User: The target is an acyl carrier protein phosphodiesterase from Reinekea.

Target sequence: MNFLGHCLFSDDTPAALAGSLWPDFARRPAEGTCSASFFSHFDRHQYIDRLTDNSEILLPVREQLRPVFRKTTPVIIDMMLDHHIAIHWRNYHSLPLEQFSNAAYAKIAAFDELPAPERLQRTLSSMMQYDWFVGYRSRKGIHNALLGVARRVRFQNPIEQNAPLAIDWTYDFESTLDQYIDMLRSHI

Starting minibinder: DELAYELVAAMQATAAKLKDPESKKLLEEQAAGYKAFVDAGNKGPDSGVDFMITKKLLKEFKKD

Computed backbone of the complex, before any changes:
């Protein structure tokens, strides 16, 4: 899962939400520097990533993507899951996506147990300015997000040319992605 | 920085194991280009290396 998915599976507090995103920006902080809620959500992020990378439910999705996306396949699946979650948001959460996203950004920004990594600060500022989670709902929004990922790989990769395939496969695998999310909800 | 050089090493190790000459050449070129990027941009906290993406790619390359 990417940023939206990790926020969906987080408790609704600054420490939980910051902890849920932190593994994408920095290594685990030393014990005793943060609340138990921060560390439990840091570890939950890692657990969710391990399940996403290894789930047999997602095997058909990995096999479809691997010939095209090669080593970038796990990153693409994470983006497909966030696109699916944003499209079907009403199935997973009671608040409208716009309200959930703005509350989540504000809570992450309010986290004060540690100085945020500079890269987290810049990403959060961009997320707030352009409302990334709401943007993930549209084909254009997720396409732009995939192009951003392609640029950040920093070497020649298949993402830009094949981004439309990943988006179309999100729709083809709708029931499979939903089944995976339901399985994940029973384990969290 | 350290994570980026770990990824360079993992790409080179994978390329060394590849039997298909075209795939091997492509991955060697990708690794060399990425190393040049890391060498050129590796100054300060904003080196242009993405921690999330580098970590995910490194994990994937290490499966080989």
């Amino acid at each position: 899962m990417n940023f939206l998915g990790h926020c969906l599976f987080s408790d609704d507090t600054p420490a939980a939400l910051a902890g849920s995103l932190w593994p994408d920006f920095a290594r685990r902080p030393a014990e005793g520097t943060c609340s138990a809620s921060f560390f439990s959500h840091f570890d939950r992020h890692q657990y969710i990533d391990r399940l996403t990378d290894n789930s047999e439910i997602l095997l058909p999705v990995r096999e479809q993507l691997r010939p095209v996306f090669r080593k970038t396949t796990p990153v693409i699946i994470d983006m497909m899951l966030d696109h699916h979650i944003a499209i079907h948001w009403r199935n997973y959460h009671s608040l409208p996506l716009e309200q959930f996203s703005n509350a989540a950004y504000a809570k992450i920004a309010a986290f004060d147990e540690l100085p945020a990594p500079e890269r987290l600060q810049r990403t959060l500022s961009s997320m707030m300015q352009y409302d990334w989670f709401v943007g993930y709902r549209s084909r254009k929004g997720i396409h732009n997000a995939l192009l951003g990922v392609a640029r950040r790989v920093r070497f020649q990769n298949p993402i830009e040319q094949n981004a439309p395939l990943a988006i179309d496969w999100t729709y083809d695998f709708e029931s499979t992605l939903d089944q995976y999310i339901d399985m994940l909800r029973s384990h969290i | 920085d350290e994570l980026a050089y770990e990824l360079v090493a993992a790409m080179q190790a994978t390329a060394a194991k590849l039997k298909d000459p075209e795939s091997k050449k492509l991955l060697e070129e990708q690794a060399a280009g990425y190393k040049a990027f890391v060498d050129a941009g590796n100054k300060g906290p904003d080196s242009g290396v993405d921690f999330m993406i580098t970590k995910k790619l490194l994990k994937e390359f290490k499966k080989d």

Advisor: All structures and outcomes here are predictions from a structural model, plausible but not verified by measurement.

User: What do the binder mutations Y34D, in helix 2, and L57Y, in helix 3, do?

Advisor: The modelled interface deteriorates, so the starting design remains the running best. Y34 lies against target R154 and F155, whereas aspartate keeps only a salt bridge to R154. Y57 retains leucine's contacts with target T72, V153 and F155 and adds K71, but the binder shifts. Lost aromatic packing or extra bulk could be responsible.

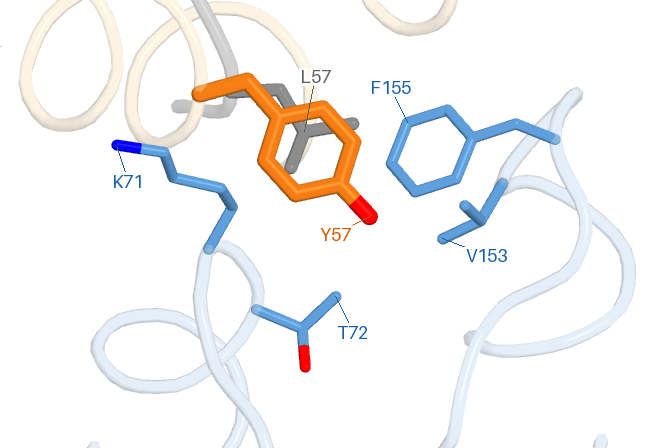
L57Y beside target K71, T72, V153 and F155, with the old side chain gray, the new one orange and target residues blue. Dashes in these pictures mark polar contacts in a single prediction; only those that persist from model to model count as bonds in the text.

User: What about F51Y and F61M, both in helix 3?

Advisor: This mutant performs about the same in silico and is not kept. Tyrosine preserves the ring resting on target D24, F25 and A26 and also reaches R119. Methionine takes over F61's contact with target K71.

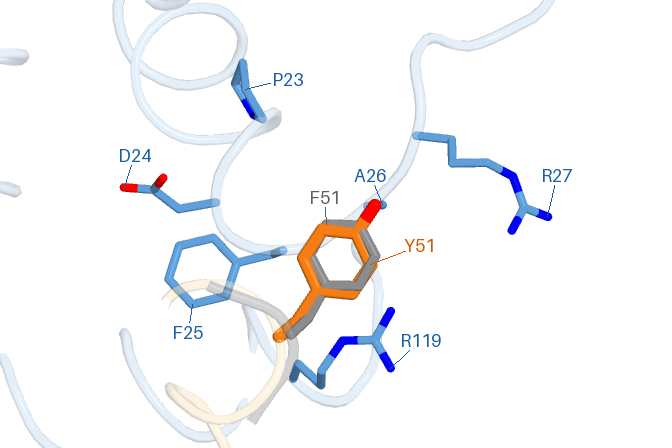
F51Y with target D24, F25, A26 and R119.

User: And Y34L with the loop mutation D46K?

Advisor: The modelled interface holds level, and the running best stays. Leucine keeps target F155 but loses R154. D46 only grazes target R122, and lysine finds no lasting partner. Neither original side chain seems essential here.

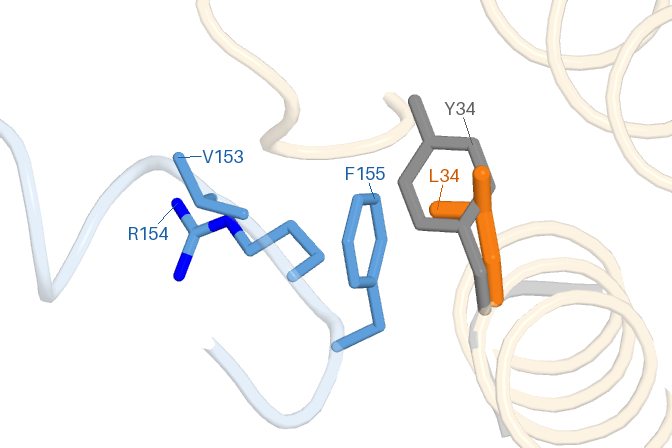
Y34L near target V153, R154 and F155.

User: How do P45G and D64N, in loops, fare with M52P in helix 3?

Advisor: Predicted binding is essentially unchanged, and none is carried forward. Proline has no amide hydrogen, and M52's backbone hydrogen bond to target D24 disappears, along with its contact with F3. N64 loses the salt bridge to target K71, and G45 gives up a marginal touch on R119. The contacts don't explain why these losses cost so little.

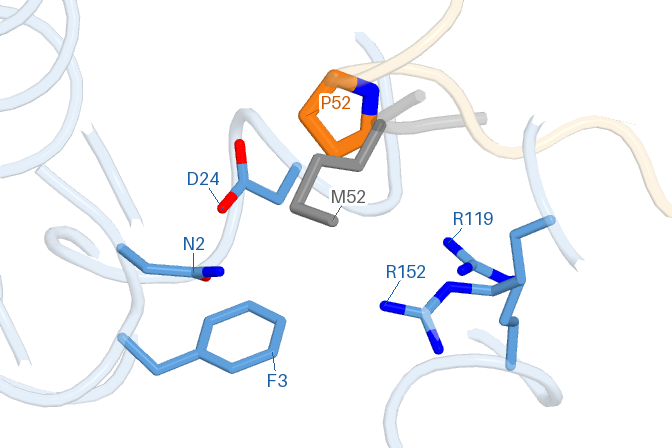
M52P near target F3 and D24.

User: What happens with Q30I in helix 2 and E60Q in helix 3?

Advisor: The mutant is predicted to bind far more tightly and becomes the running best. Isoleucine stays against target F155 but drops glutamine's hydrogen bond to the Q156 backbone. Q60 still lies along target K71 and P74, without the salt bridge to R66. Elsewhere, binder D1 and E6 pair with target R119 and R27. A greasier neighbor may suit F155, though this mutant cannot separate the two mutations.

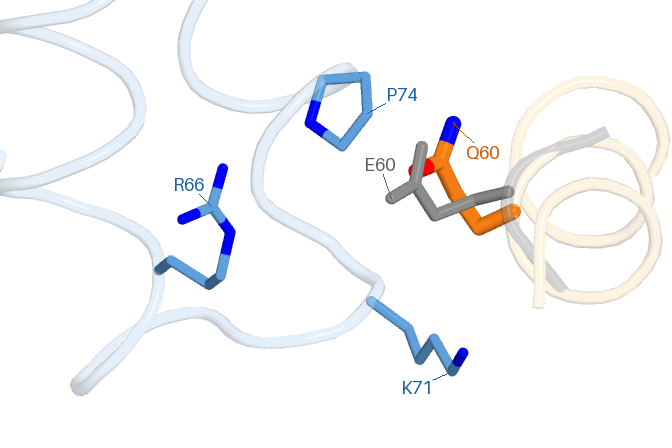
E60Q with target R66, K71 and P74.

User: How about E6R in helix 1 with K43R in a loop?

Advisor: It underperforms in silico and is dropped. E6's salt bridge with target R27 gives way to two positive charges close together, and binder L3 loses target A26. Position 43 has no stable contact either way, so repulsion at position 6 is the likelier cause.

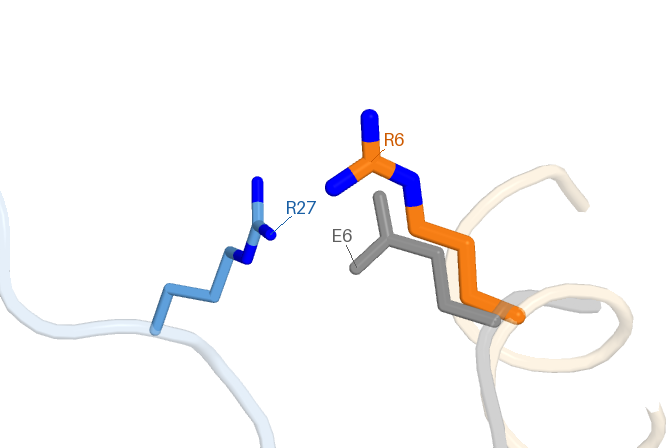
E6R beside target R27.

User: What do F51Q and K56L do in helix 3?

Advisor: The modelled interface deteriorates sharply, and both are discarded. No reliable binding arrangement emerges, so only the old contacts offer clues. F51 covers target D24, F25 and R119, while K56 lies against V75 and pairs with D78. The mutant removes both a ring and a complementary charge, and either could matter.

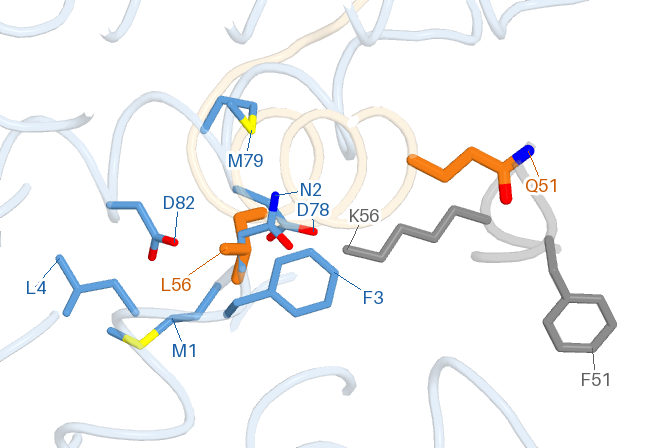
F51Q and K56L overlaid on the running best's pose, with target F3, D78 and M79.

User: And L26W in helix 2, together with P45H and F51D?

Advisor: Predicted binding is much weaker, so the running best stands. The model cannot place this binder with confidence. Beforehand, binder L26 touches target F155, and P45 skims R122, T123 and S126. Aspartate at 51 would put a negative charge near target D24, and tryptophan might crowd F155, but neither effect is isolated.

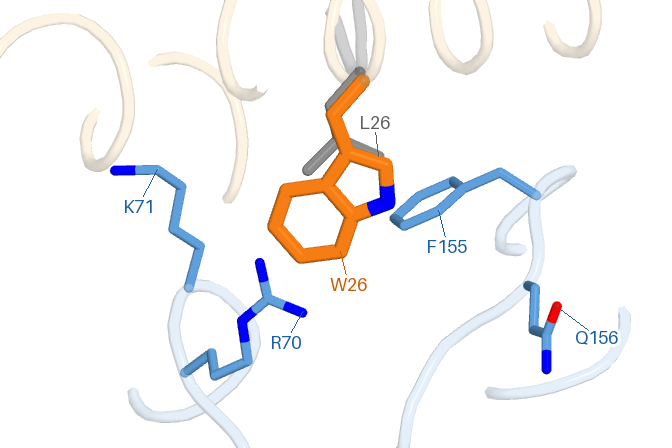
L26W near target K71, F155 and Q156.

User: What does Q60E do alone?

Advisor: The modelled interface improves, making this the running best. Both side chains contact target K71 and P74, so the contacts don't explain the gain, although a negative charge may suit the nearby lysine. With E60 restored, only Q30I differs from the start, which credits it with the earlier large gain.

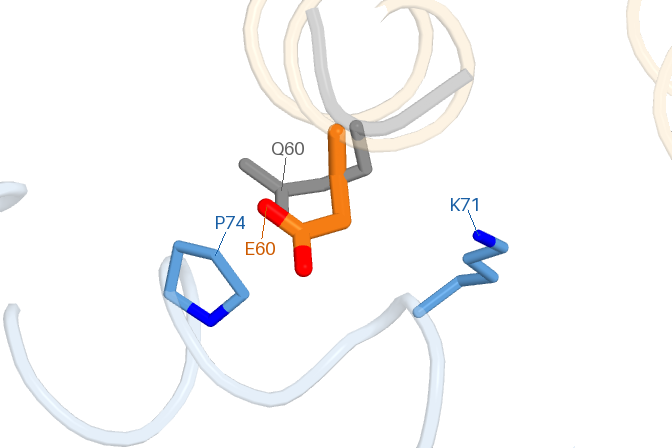
Q60E beside target K71 and P74.

User: What about L3Q in helix 1 with K43R?

Advisor: The two designs are about level in silico, and neither mutation is kept. Glutamine retains leucine's contacts with target A26 and R27 and hydrogen-bonds to the R27 backbone. Position 43 goes from brushing target R122 to a hydrogen bond through its backbone. These added bonds bring no evident benefit.

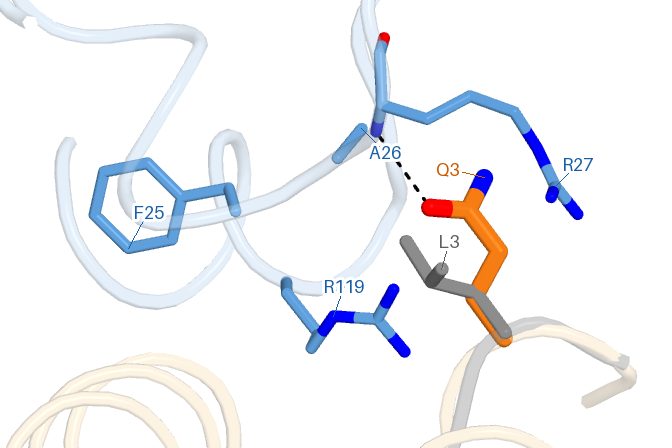
L3Q with target A26 and R27.

User: And E2D in helix 1, with K43T and F51W?

Advisor: Predicted binding hardly moves, so the running best is unchanged. D2 forms a salt bridge with target R27, which E2 scarcely reaches, while T43 loses the faint contact with R122. Tryptophan covers target D24, F25 and R119 as phenylalanine does, suggesting room for a larger ring.

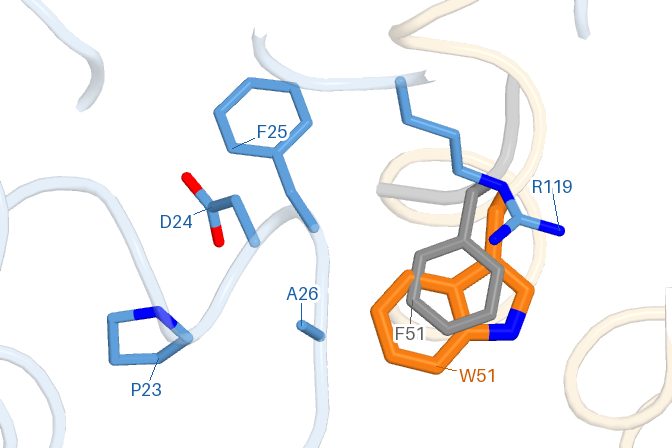
F51W with target D24, F25 and R119.

User: How does F51L fare with L57F?

Advisor: It underperforms badly in silico and is set aside. L51 keeps target F25 and R119 but loses D24. F57 adds target K71 to T72 and V153, and binder D50 loses its salt bridge to target R152. Position 51 may need a ring, or 57 may resist one, as the L57Y mutant also hints.

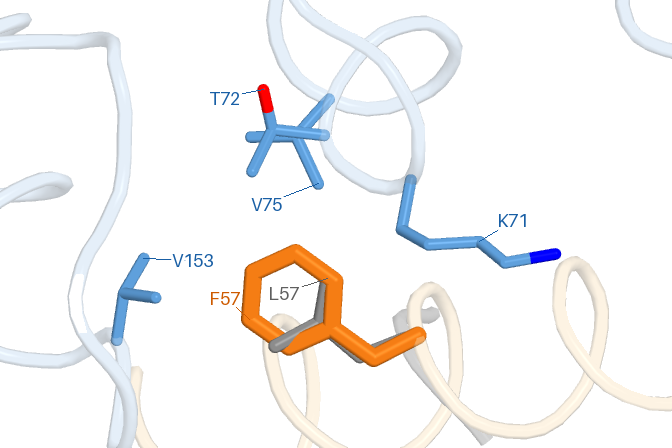
L57F among target K71, T72, V75 and V153.

User: What happens with S23N and I30H in helix 2, plus D46N?

Advisor: This mutant is predicted to bind more tightly, and all three enter the running best. Histidine extends position 30's reach from target F155 to V153 and R154, hydrogen-bonding to the R154 backbone. N46 stays against target W132 and trades a salt bridge with R152 for a hydrogen bond to S126. Position 23 remains at the fringe of target K71. Histidine's broader fit may help, but the credit cannot be divided.

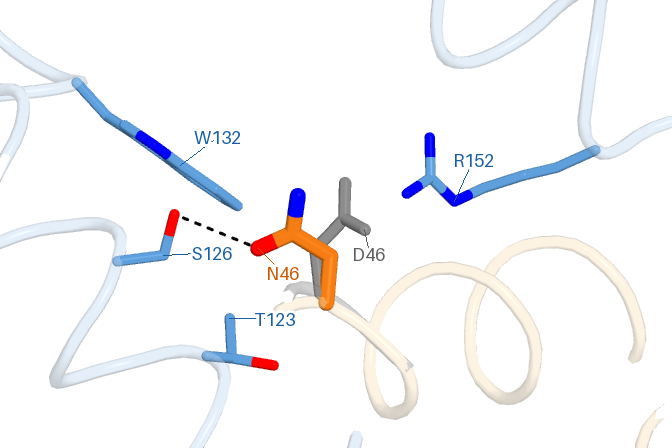
D46N with target S126, W132 and R152.

User: What does E6Q do by itself?

Advisor: The modelled interface is about as good as before, and E6 stays. A hydrogen bond replaces the salt bridge to target R27, so a neutral polar partner appears sufficient.

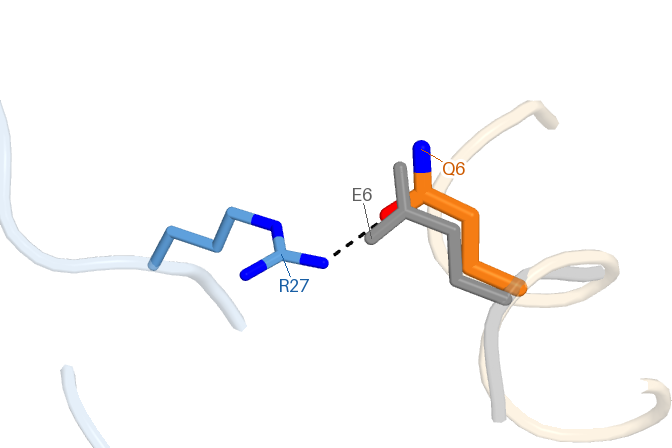
E6Q beside target R27.

User: What about G48W and D50Y in helix 3?

Advisor: Predicted binding is weaker, and the mutant is not adopted. Where glycine makes only glancing contact, tryptophan presses against target F3, D24, F25, T123 and W132, while binder F51 loses target F25 and R119. Y50 still touches target R152 and hydrogen-bonds to R154, but loses the salt bridges to both. Displacing F51 or removing the charge may outweigh the new contacts.

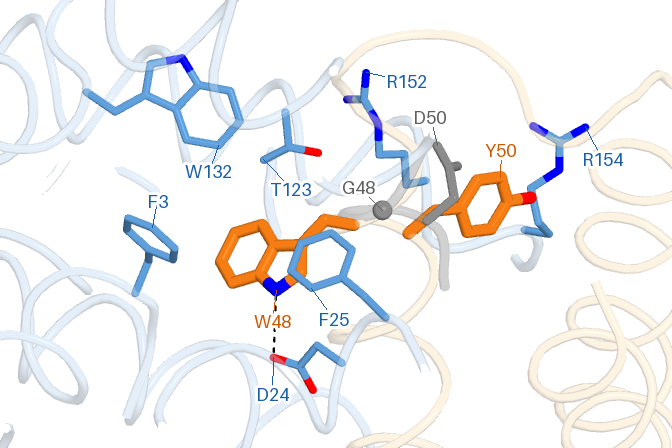
G48W and D50Y with target D24, F25, W132, R152 and R154.

User: And E6H, L57V and D64R together?

Advisor: The mutant falls far behind in silico and is dropped. It has no dependable modelled placement. E6 and D64 normally pair with target R27 and K71, and L57 nestles against T72, V153 and F155. Valine is shorter and less suited to a helix, and R64 could repel target K71, but these remain inferences.

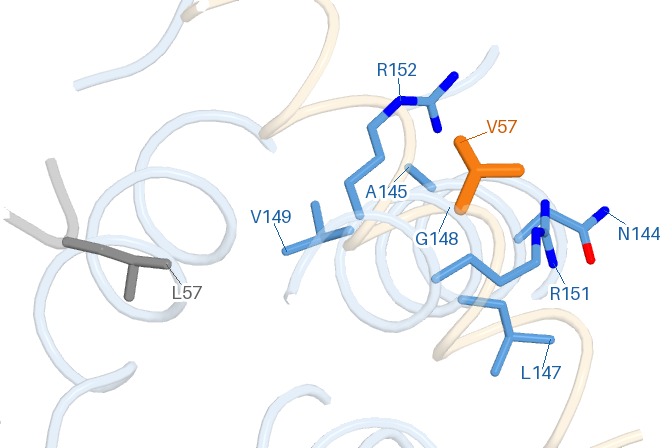
L57V overlaid on the running best's pose, with target G148, V149 and R152.

User: How do H30E and N46D fare?

Advisor: Predicted binding is much the same, so the running best stays. Glutamate keeps the hydrogen bond to target R154's backbone and the contacts with R154 and F155, losing V153. D46 remains against target W132 and exchanges the S126 hydrogen bond for the R152 salt bridge. Neither histidine nor asparagine seems uniquely required.

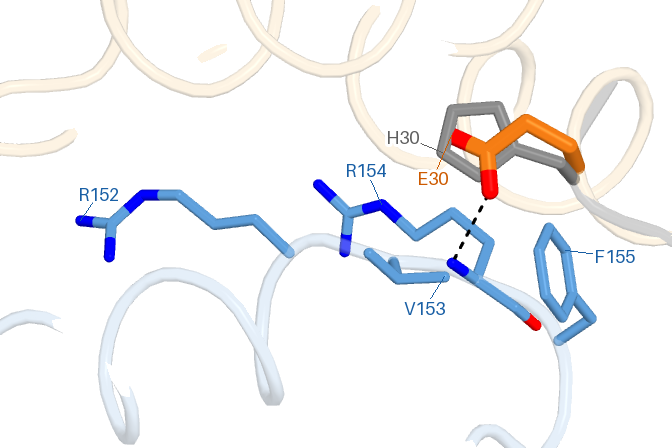
H30E with target V153, R154 and F155.

User: Which design is best overall, and what does this target want?

Advisor: The best carries S23N, Q30H and D46N. It is predicted to bind far more tightly than the start, with a confidently modelled interface.

Final sequence: DELAYELVAAMQATAAKLKDPENKKLLEEHAAGYKAFVDAGNKGPNSGVDFMITKKLLKEFKKD

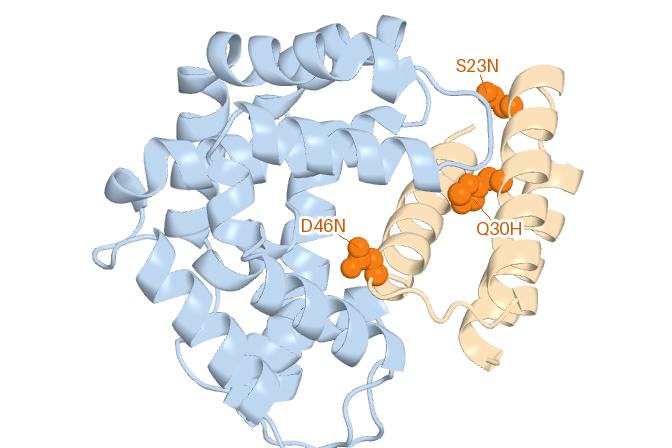
The final complex, with the target pale blue, the binder pale orange and side chains that differ from the start as orange spheres.

The predictions favor an interface carried by binder helix 3. They favor an aromatic ring at 51 against target D24, F25 and R119, and leucine at 57 against T72, V153 and F155. Binder K56 complements target D78, and binder D50 pairs with target R152 and R154. These preferences are tentative because they come from combined mutations.

The clearest evidence concerns binder positions 60 and 30. Glutamate beats glutamine at 60, beside target K71. At 30, beside target F155, isoleucine beats glutamine, and histidine and glutamate also do well in combinations. Binder position 6 suits an acidic or neutral polar partner for target R27, and 46 accepts asparagine or aspartate against target W132.

The predictions argue for avoiding a positive charge at binder position 6, non-aromatic residues at 51, larger or shorter side chains at 57, and bulk at 48 combined with loss of the charge at 50.